# A minibinder on the cytochrome b6-f iron-sulfur subunit

The surface covered by this binder consisted of a patch of strands carrying aliphatic side chains and tyrosines, bordered by a basic N-terminal stretch and a short C-terminal tail. It belonged to the cytochrome b6-f complex iron-sulfur subunit from Erysipelotrichales.

The target sequence, possibly a single domain of the protein: MIKNRILATKELKLNCNQGKVIRYQGRLVAIYKDSQKRYFYFSPYCPHLKCVIEFNEKDQTWNCPCHGSIFDCYGHLVSGPSTKPLKRY

The starting design, a helical minibinder of 63 residues: PPPLTPEEAFLEFLDLSAEYKLSDEQFDKTMGALVRAMSNGEDAEAVLERLVRENLGAAAEQQ

Structure prediction before any mutation:
Amino acid sequence: MIKNRILATKELKLNCNQGKVIRYQGRLVAIYKDSQKRYFYFSPYCPHLKCVIEFNEKDQTWNCPCHGSIFDCYGHLVSGPSTKPLKRY
Amino acid sequence: PPPLTPEEAFLEFLDLSAEYKLSDEQFDKTMGALVRAMSNGEDAEAVLERLVRENLGAAAEQQ
């Protein structure tokens, strides 16, 4: 099971303090790399109504485009309408 | 060949999850185990090998 090694390197190429939602094989996963080069994985679905979140590099937040929920880069709730944090794996 | 990096193991998991048509519950359980293994310095390939073993018969029957 090594056929994805080159692709994995390109797909998960993140700079520090950067997040992205990857789409692979019909699944989406949100990934953030912090300043210590640690990776954090989240469900990309906003707990409110399951819209796919987006990462804002300027604010260092995950933003839901549907109703404006904001989560910090580690998935903690910053502002609603969501009442729950992002699911962190 | 060198062992899988955590990033490679994650993408291999996604490939297997699609192949085995994991339910959302099975996906979340296995993803959690994979992330836990990577955080603890455990062998992420062992998680993937277990997933393959658990689904080997199911994949064969679908053909």

Structures and outcomes were computed rather than measured, with each effect judged by comparing how the predicted interfaces scored.

At the start, the binder's first helix lay across the strands and the N-terminal stretch, while its second helix met target Arg27, Tyr41 and Tyr89. Every mutation was made in the binder, on the best design so far, and judged against that design.

## The loops and the strand patch

Mutating Pro2 to Glu, in the binder's opening loop, left the prediction about level. The proline had no steady partner, whereas the glutamate formed a salt bridge and a backbone hydrogen bond with target Arg5. An exposed charge pair may barely repay the cost of displacing water, and the proline stayed.

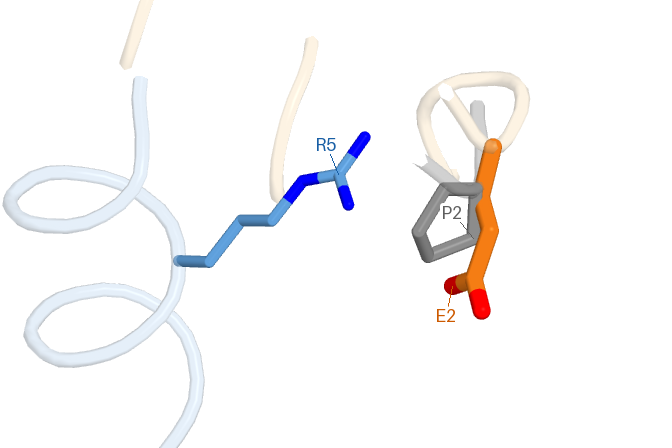
Pro2 to Glu is shown beside target Arg5, with the old side chain in gray, the new one in orange and the target in blue. Only one of the repeated predictions is pictured each time, with dashes for its possible hydrogen bonds; only those that persist from model to model count as bonds in the text.

Leu22 to Ile, in the loop between the first two helices, made no appreciable difference to the score and was set aside. Both residues hydrogen-bonded to target Arg27 through the binder's backbone, which probably explains why rearranging the side chain mattered so little.

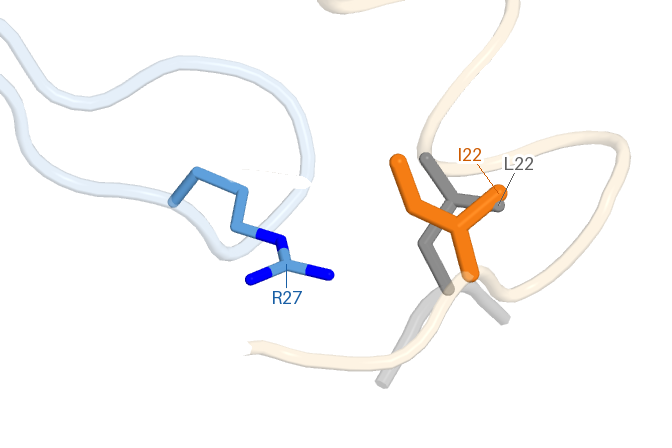
Leu22 to Ile is shown with target Arg27.

With Phe10 to Val, in the first helix, the modelled interface improved. The phenylalanine had touched target Leu12, Ile22, Val29, Ile31 and Tyr41, and the valine kept only Tyr41. Nearby, however, binder Leu11 gained target Asn4 and Leu7, and binder Glu12 also reached Asn4, although the second helix lost some contacts. Removing the bulky ring may have let the first helix settle against the N-terminal stretch. Val10 was carried forward.

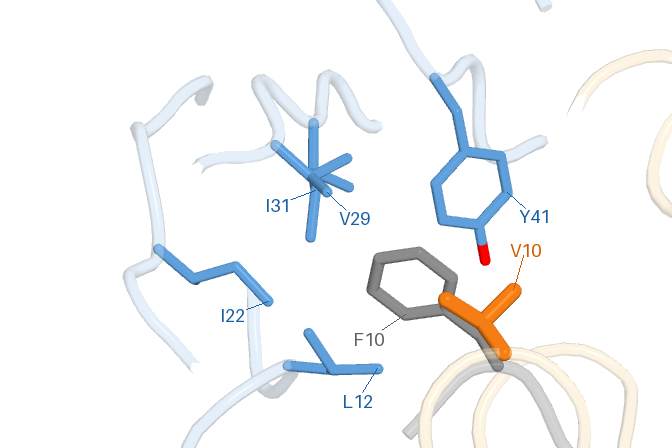
Phe10 to Val appears among target Leu12, Ile22, Val29, Ile31 and Tyr41.

## The helices around target Arg27 and Tyr41

A design combining Glu12 to Leu, Leu14 to Val, Ser23 to Pro and Phe27 to Ala came out about even. In the first helix, Leu12 traded target Met1 and Asn4 for Arg5, while Val14 kept target Tyr24 and Val29 and added Arg27. Further along the binder, position 23 still grazed that same Arg27, and Ala27 still rested against it. The binder shifted, its Ser17 gaining a hydrogen bond to target Arg27 and its Glu8 losing a salt bridge to target Arg5. Gains and losses may have cancelled, and none of these mutations was kept.

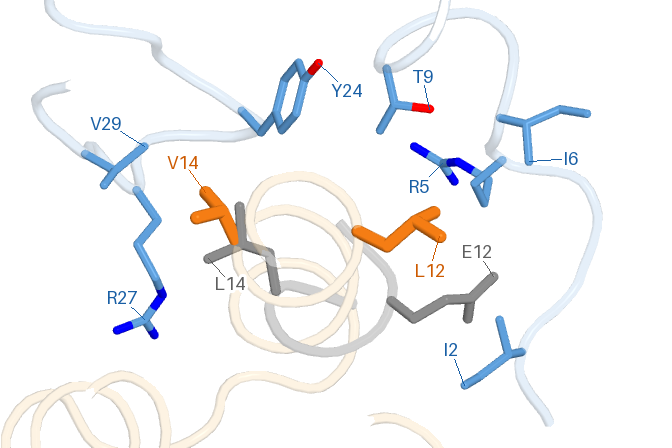
Leu14 to Val and Glu12 to Leu are shown with target residues including Arg5, Tyr24, Arg27 and Val29.

Pro6 to Arg, at the start of the first helix, was disfavored by the calculation and was not adopted. The proline had only brushed target Tyr41, and the arginine made similarly faint contact with Tyr39 and Tyr41, while binder Glu12 lost its packing against target Asn4. Proline often suits the beginning of a helix, but these small contact changes offered no clear explanation.

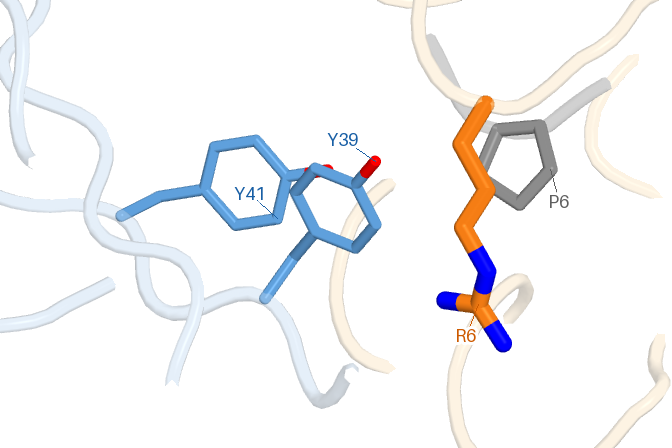
Pro6 to Arg is drawn with target Tyr39 and Tyr41.

Phe27 to Pro, in the second helix, came out far behind in the prediction. The phenylalanine had lain against target Arg27, and the mutant could not be placed reliably on the target. Proline lacks the amide hydrogen used in helical hydrogen bonds, so it may have distorted this part of the binder.

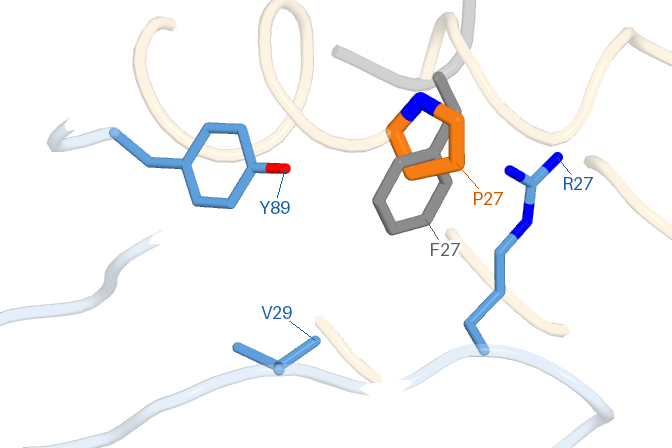
Phe27 to Pro is laid onto the earlier design's pose, beside target Arg27, Val29 and Tyr89.

Changing Phe27 to Glu was expected to reduce affinity greatly. Although a glutamate might in principle pair with target Arg27, no trustworthy binding arrangement emerged. Alanine had been tolerated here alongside other mutations, so the likelier problem was a charge close to a nonpolar surface, more than loss of the ring itself. The binder kept Phe27.

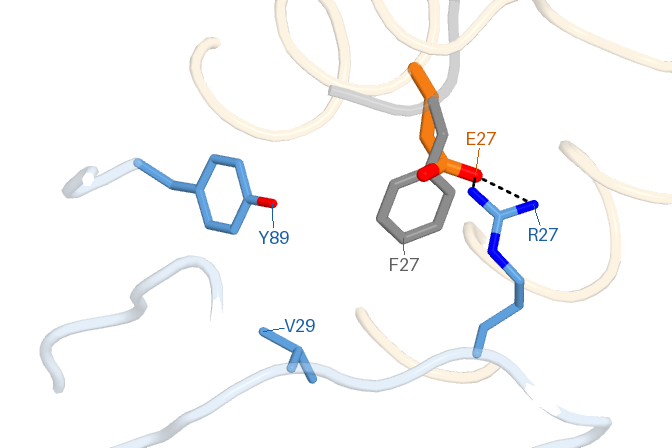
Phe27 to Glu is shown with target Arg27, Val29 and Tyr89.

## The opening loop and the length of the first helix

Leu4 to Met, in the opening loop, scored about the same as the best design so far and was not retained. The leucine had packed against target Met1, while the methionine only skimmed target Arg5, and binder Glu7 lost contact with target Leu12. Those contacts apparently contributed little in this pose.

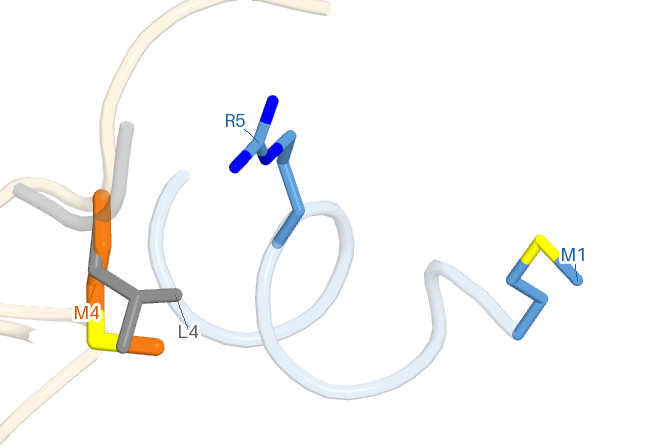
Leu4 to Met appears with target Met1 and Arg5.

Asp15 to Arg, a charge reversal in the first helix, was expected to enhance affinity. The aspartate had hydrogen-bonded to target Asn4, Tyr24 and Gln25, whereas the arginine simply lay against Tyr24. The binder also moved: its Pro6 met target Tyr39, and its Glu7 gained target Lys13 and a hydrogen bond to the backbone of target Leu14. Binder Glu8 and Leu11 gave up some packing along the N-terminal stretch. The benefit may have come from this new seating as a whole, and the design became the best so far.

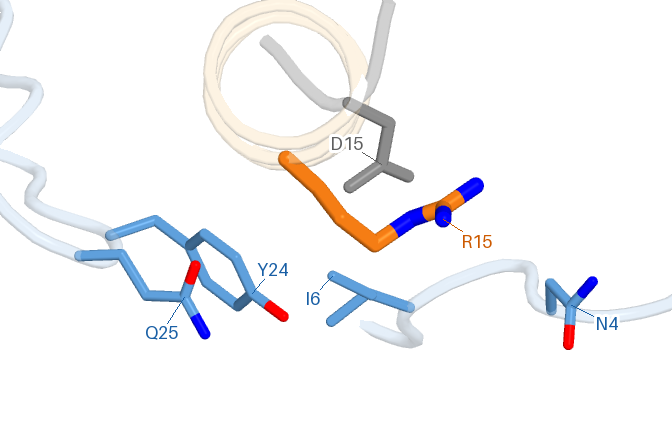
Asp15 to Arg is shown among target Asn4, Ile6, Tyr24 and Gln25.

On this background, Leu4 to Met was tried again and proved inferior by the score. The leucine now rested on target Arg5, and the methionine kept that contact and added target Ile2. However, the recently gained contacts of binder Pro6 and Glu7 disappeared. A local gain seemed to cost the helix its seating, so Leu4 stayed.

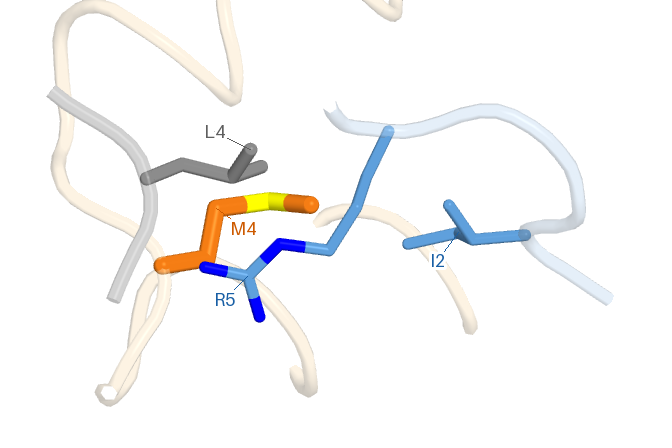
Leu4 to Met is drawn beside target Ile2 and Arg5.

When Leu14 was changed to Ala, midway along the binder's first helix, the modelled interface deteriorated sharply. The leucine had reached target Ile22, Arg23, Arg27 and Leu28, while the alanine touched only Tyr24. Binder Pro6 and Glu7 again lost contacts. Since valine had been tolerated in an earlier combination, the site probably needed more nonpolar bulk than a methyl group could supply. The leucine was retained.

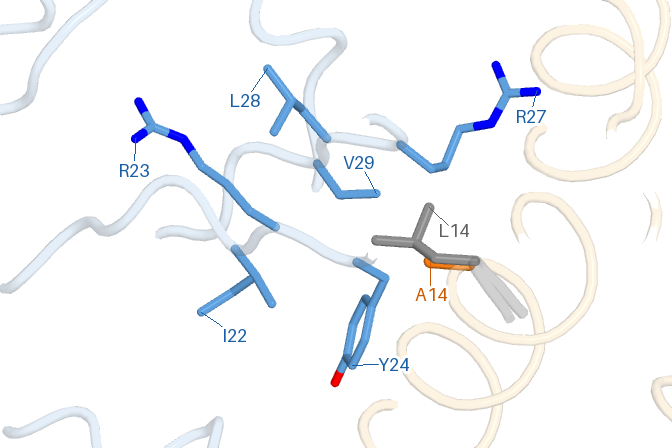
Leu14 to Ala is shown against target Ile22, Arg23, Tyr24, Arg27, Leu28 and Val29.

Pro6 to Trp came out behind in the prediction and was dropped. Where the proline had touched only target Tyr39, the tryptophan packed against target Leu12, Leu14, Ile31 and Tyr39 and hydrogen-bonded to the tyrosine. Its neighbor in the binder, Glu7, lost its hold on target Lys13 and Leu14, including the backbone hydrogen bond. The large ring may have displaced interactions worth more than those it made.

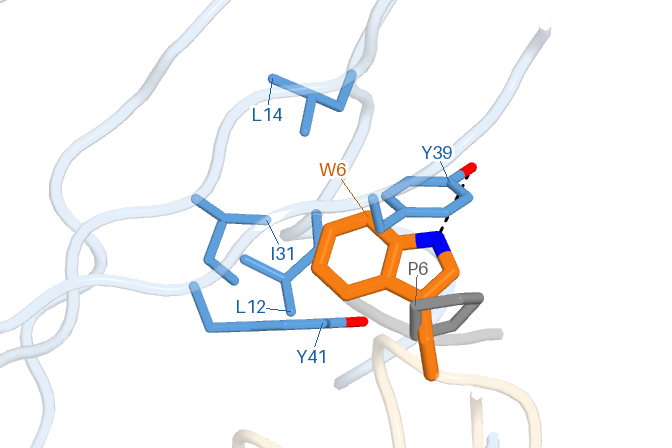
Pro6 to Trp appears among target Leu12, Leu14, Ile31, Tyr39 and Tyr41.

Pro6 to Arg together with Ala18 to Asp, at opposite ends of the first helix, was favored by the calculation, and both were carried forward. Arg6 lay against target Tyr39, as the proline had. Asp18 packed against target Tyr24 and Gln25, which the alanine had hardly reached, while binder Asp24 lost its salt bridge to target Arg27. The fuller contact at position 18 was a plausible contributor. However, Arg6 had been tested alone only before the pose changed, so neither mutation could be given the credit.

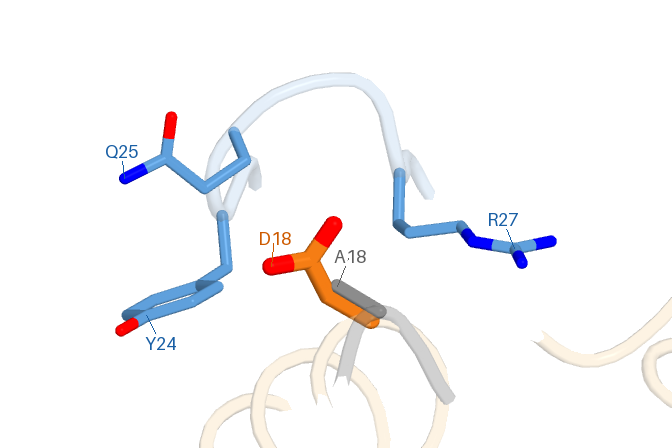
Ala18 to Asp is shown with target Tyr24, Gln25 and Arg27.

## The target's N-terminal stretch and the interface margins

The combination of Glu12 to Gln, Thr30 to Asn, Gly32 to Ser and Gly57 to Ala was superior by the score and became the best design so far. In the first helix, Gln12 preserved a hydrogen bond to the backbone of target Ile6 and packed against target Arg5 and Ile6 instead of Ile2. In the second helix, position 32 still only grazed target Tyr89 and position 30 had no steady partner, nor did position 57 in the third.

Elsewhere, binder Leu14 gained target Val29 and binder Arg15 gained target Asn4, while binder Glu7 and Leu11 left target Leu12. Replacing glycines may have steadied the helices, but that could not be separated from the effects of the other mutations.

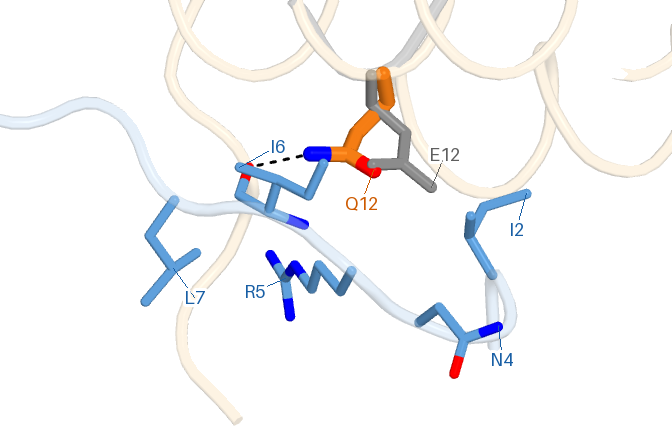
Glu12 to Gln is drawn with target Ile2, Asn4, Arg5, Ile6 and Leu7.

Glu7 to Gly, Glu8 to Asp, Leu11 to Arg and Gln12 to Arg, made together in the first helix, were strongly disfavored by the calculation. Binder Glu7, Glu8 and Gln12 had hydrogen-bonded to the backbone of target Leu14, Ala8 and Ile6, respectively, and Leu11 had nestled against target Ile6, Ile22 and Tyr24. Afterwards the pose shifted and those hydrogen bonds were gone. Asp8 lay against target Lys10, Gly7 and Arg11 made only glancing contacts, and Arg12 had no steady partner.

Lost hydrogen bonds, a more flexible helix and added positive charge beside a basic segment could all have contributed. The whole set was discarded.

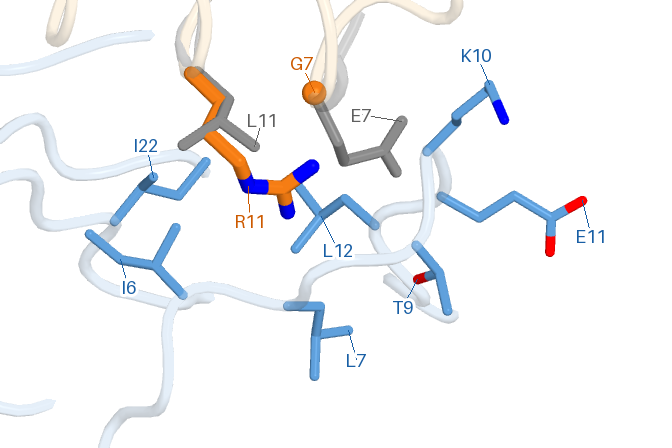
Leu11 to Arg and Glu7 to Gly are shown with target residues including Ile6, Lys10, Glu11, Leu12 and Ile22.

Glu25 to Ala, in the second helix, left the modelled interface essentially unchanged. Neither side chain made lasting contact with the target, consistent with a position outside the binding surface, and the glutamate stayed.

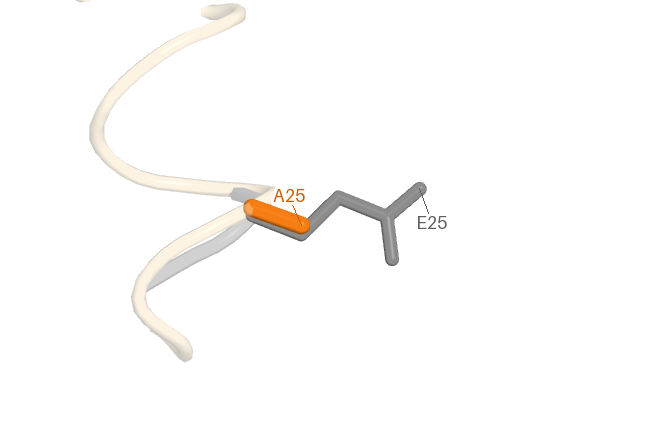
Glu25 to Ala is shown with no target residue close enough to draw.

## The interface as a whole

The best design overall carried Pro6 to Arg, Phe10 to Val, Glu12 to Gln, Asp15 to Arg, Ala18 to Asp, Thr30 to Asn, Gly32 to Ser and Gly57 to Ala. It came out far ahead of the starting design, with a confidently predicted interface.

Its sequence was: PPPLTREEAVLQFLRLSDEYKLSDEQFDKNMSALVRAMSNGEDAEAVLERLVRENLAAAAEQQ

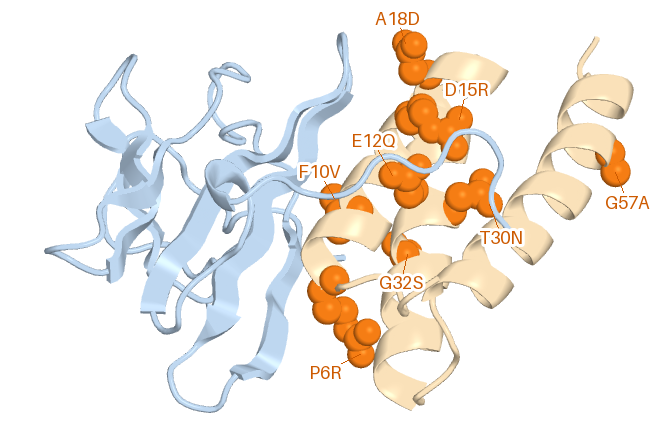
The whole final complex is shown with the target in pale blue, the binder in pale orange and the side chains that differ from the start as orange spheres.

The predictions favored a first helix with an aliphatic face, in which binder Val10, Leu11 and Leu14 covered target Ile22, Tyr24 and Val29. Size mattered in both directions, with valine preferred to phenylalanine at position 10 and leucine strongly preferred to alanine at position 14. Around this core, the favored design used long polar side chains, Glu7, Glu8, Gln12 and Arg15, to hydrogen-bond to the target's N-terminal backbone, while its Asp18 met target Tyr24 and Gln25.

In the second helix, nonpolar Phe27, Met31, Val35 and Met38 covered target Arg27, Val29, Tyr41 and Tyr89. In the third, Glu45 and Glu49 met the target's N-terminus. Of these binder positions, only 27 was varied.

The calculations argued against proline or glutamate at binder position 27, tryptophan at position 6, methionine at position 4 in the later pose, and the combined shortening of positions 7 and 8 with arginines at 11 and 12. Several disfavored designs shared the loss of the hydrogen bond from binder Glu7 to the backbone of target Leu14, suggesting that the predictions favored a well-seated helix over extra contacts at any one side chain.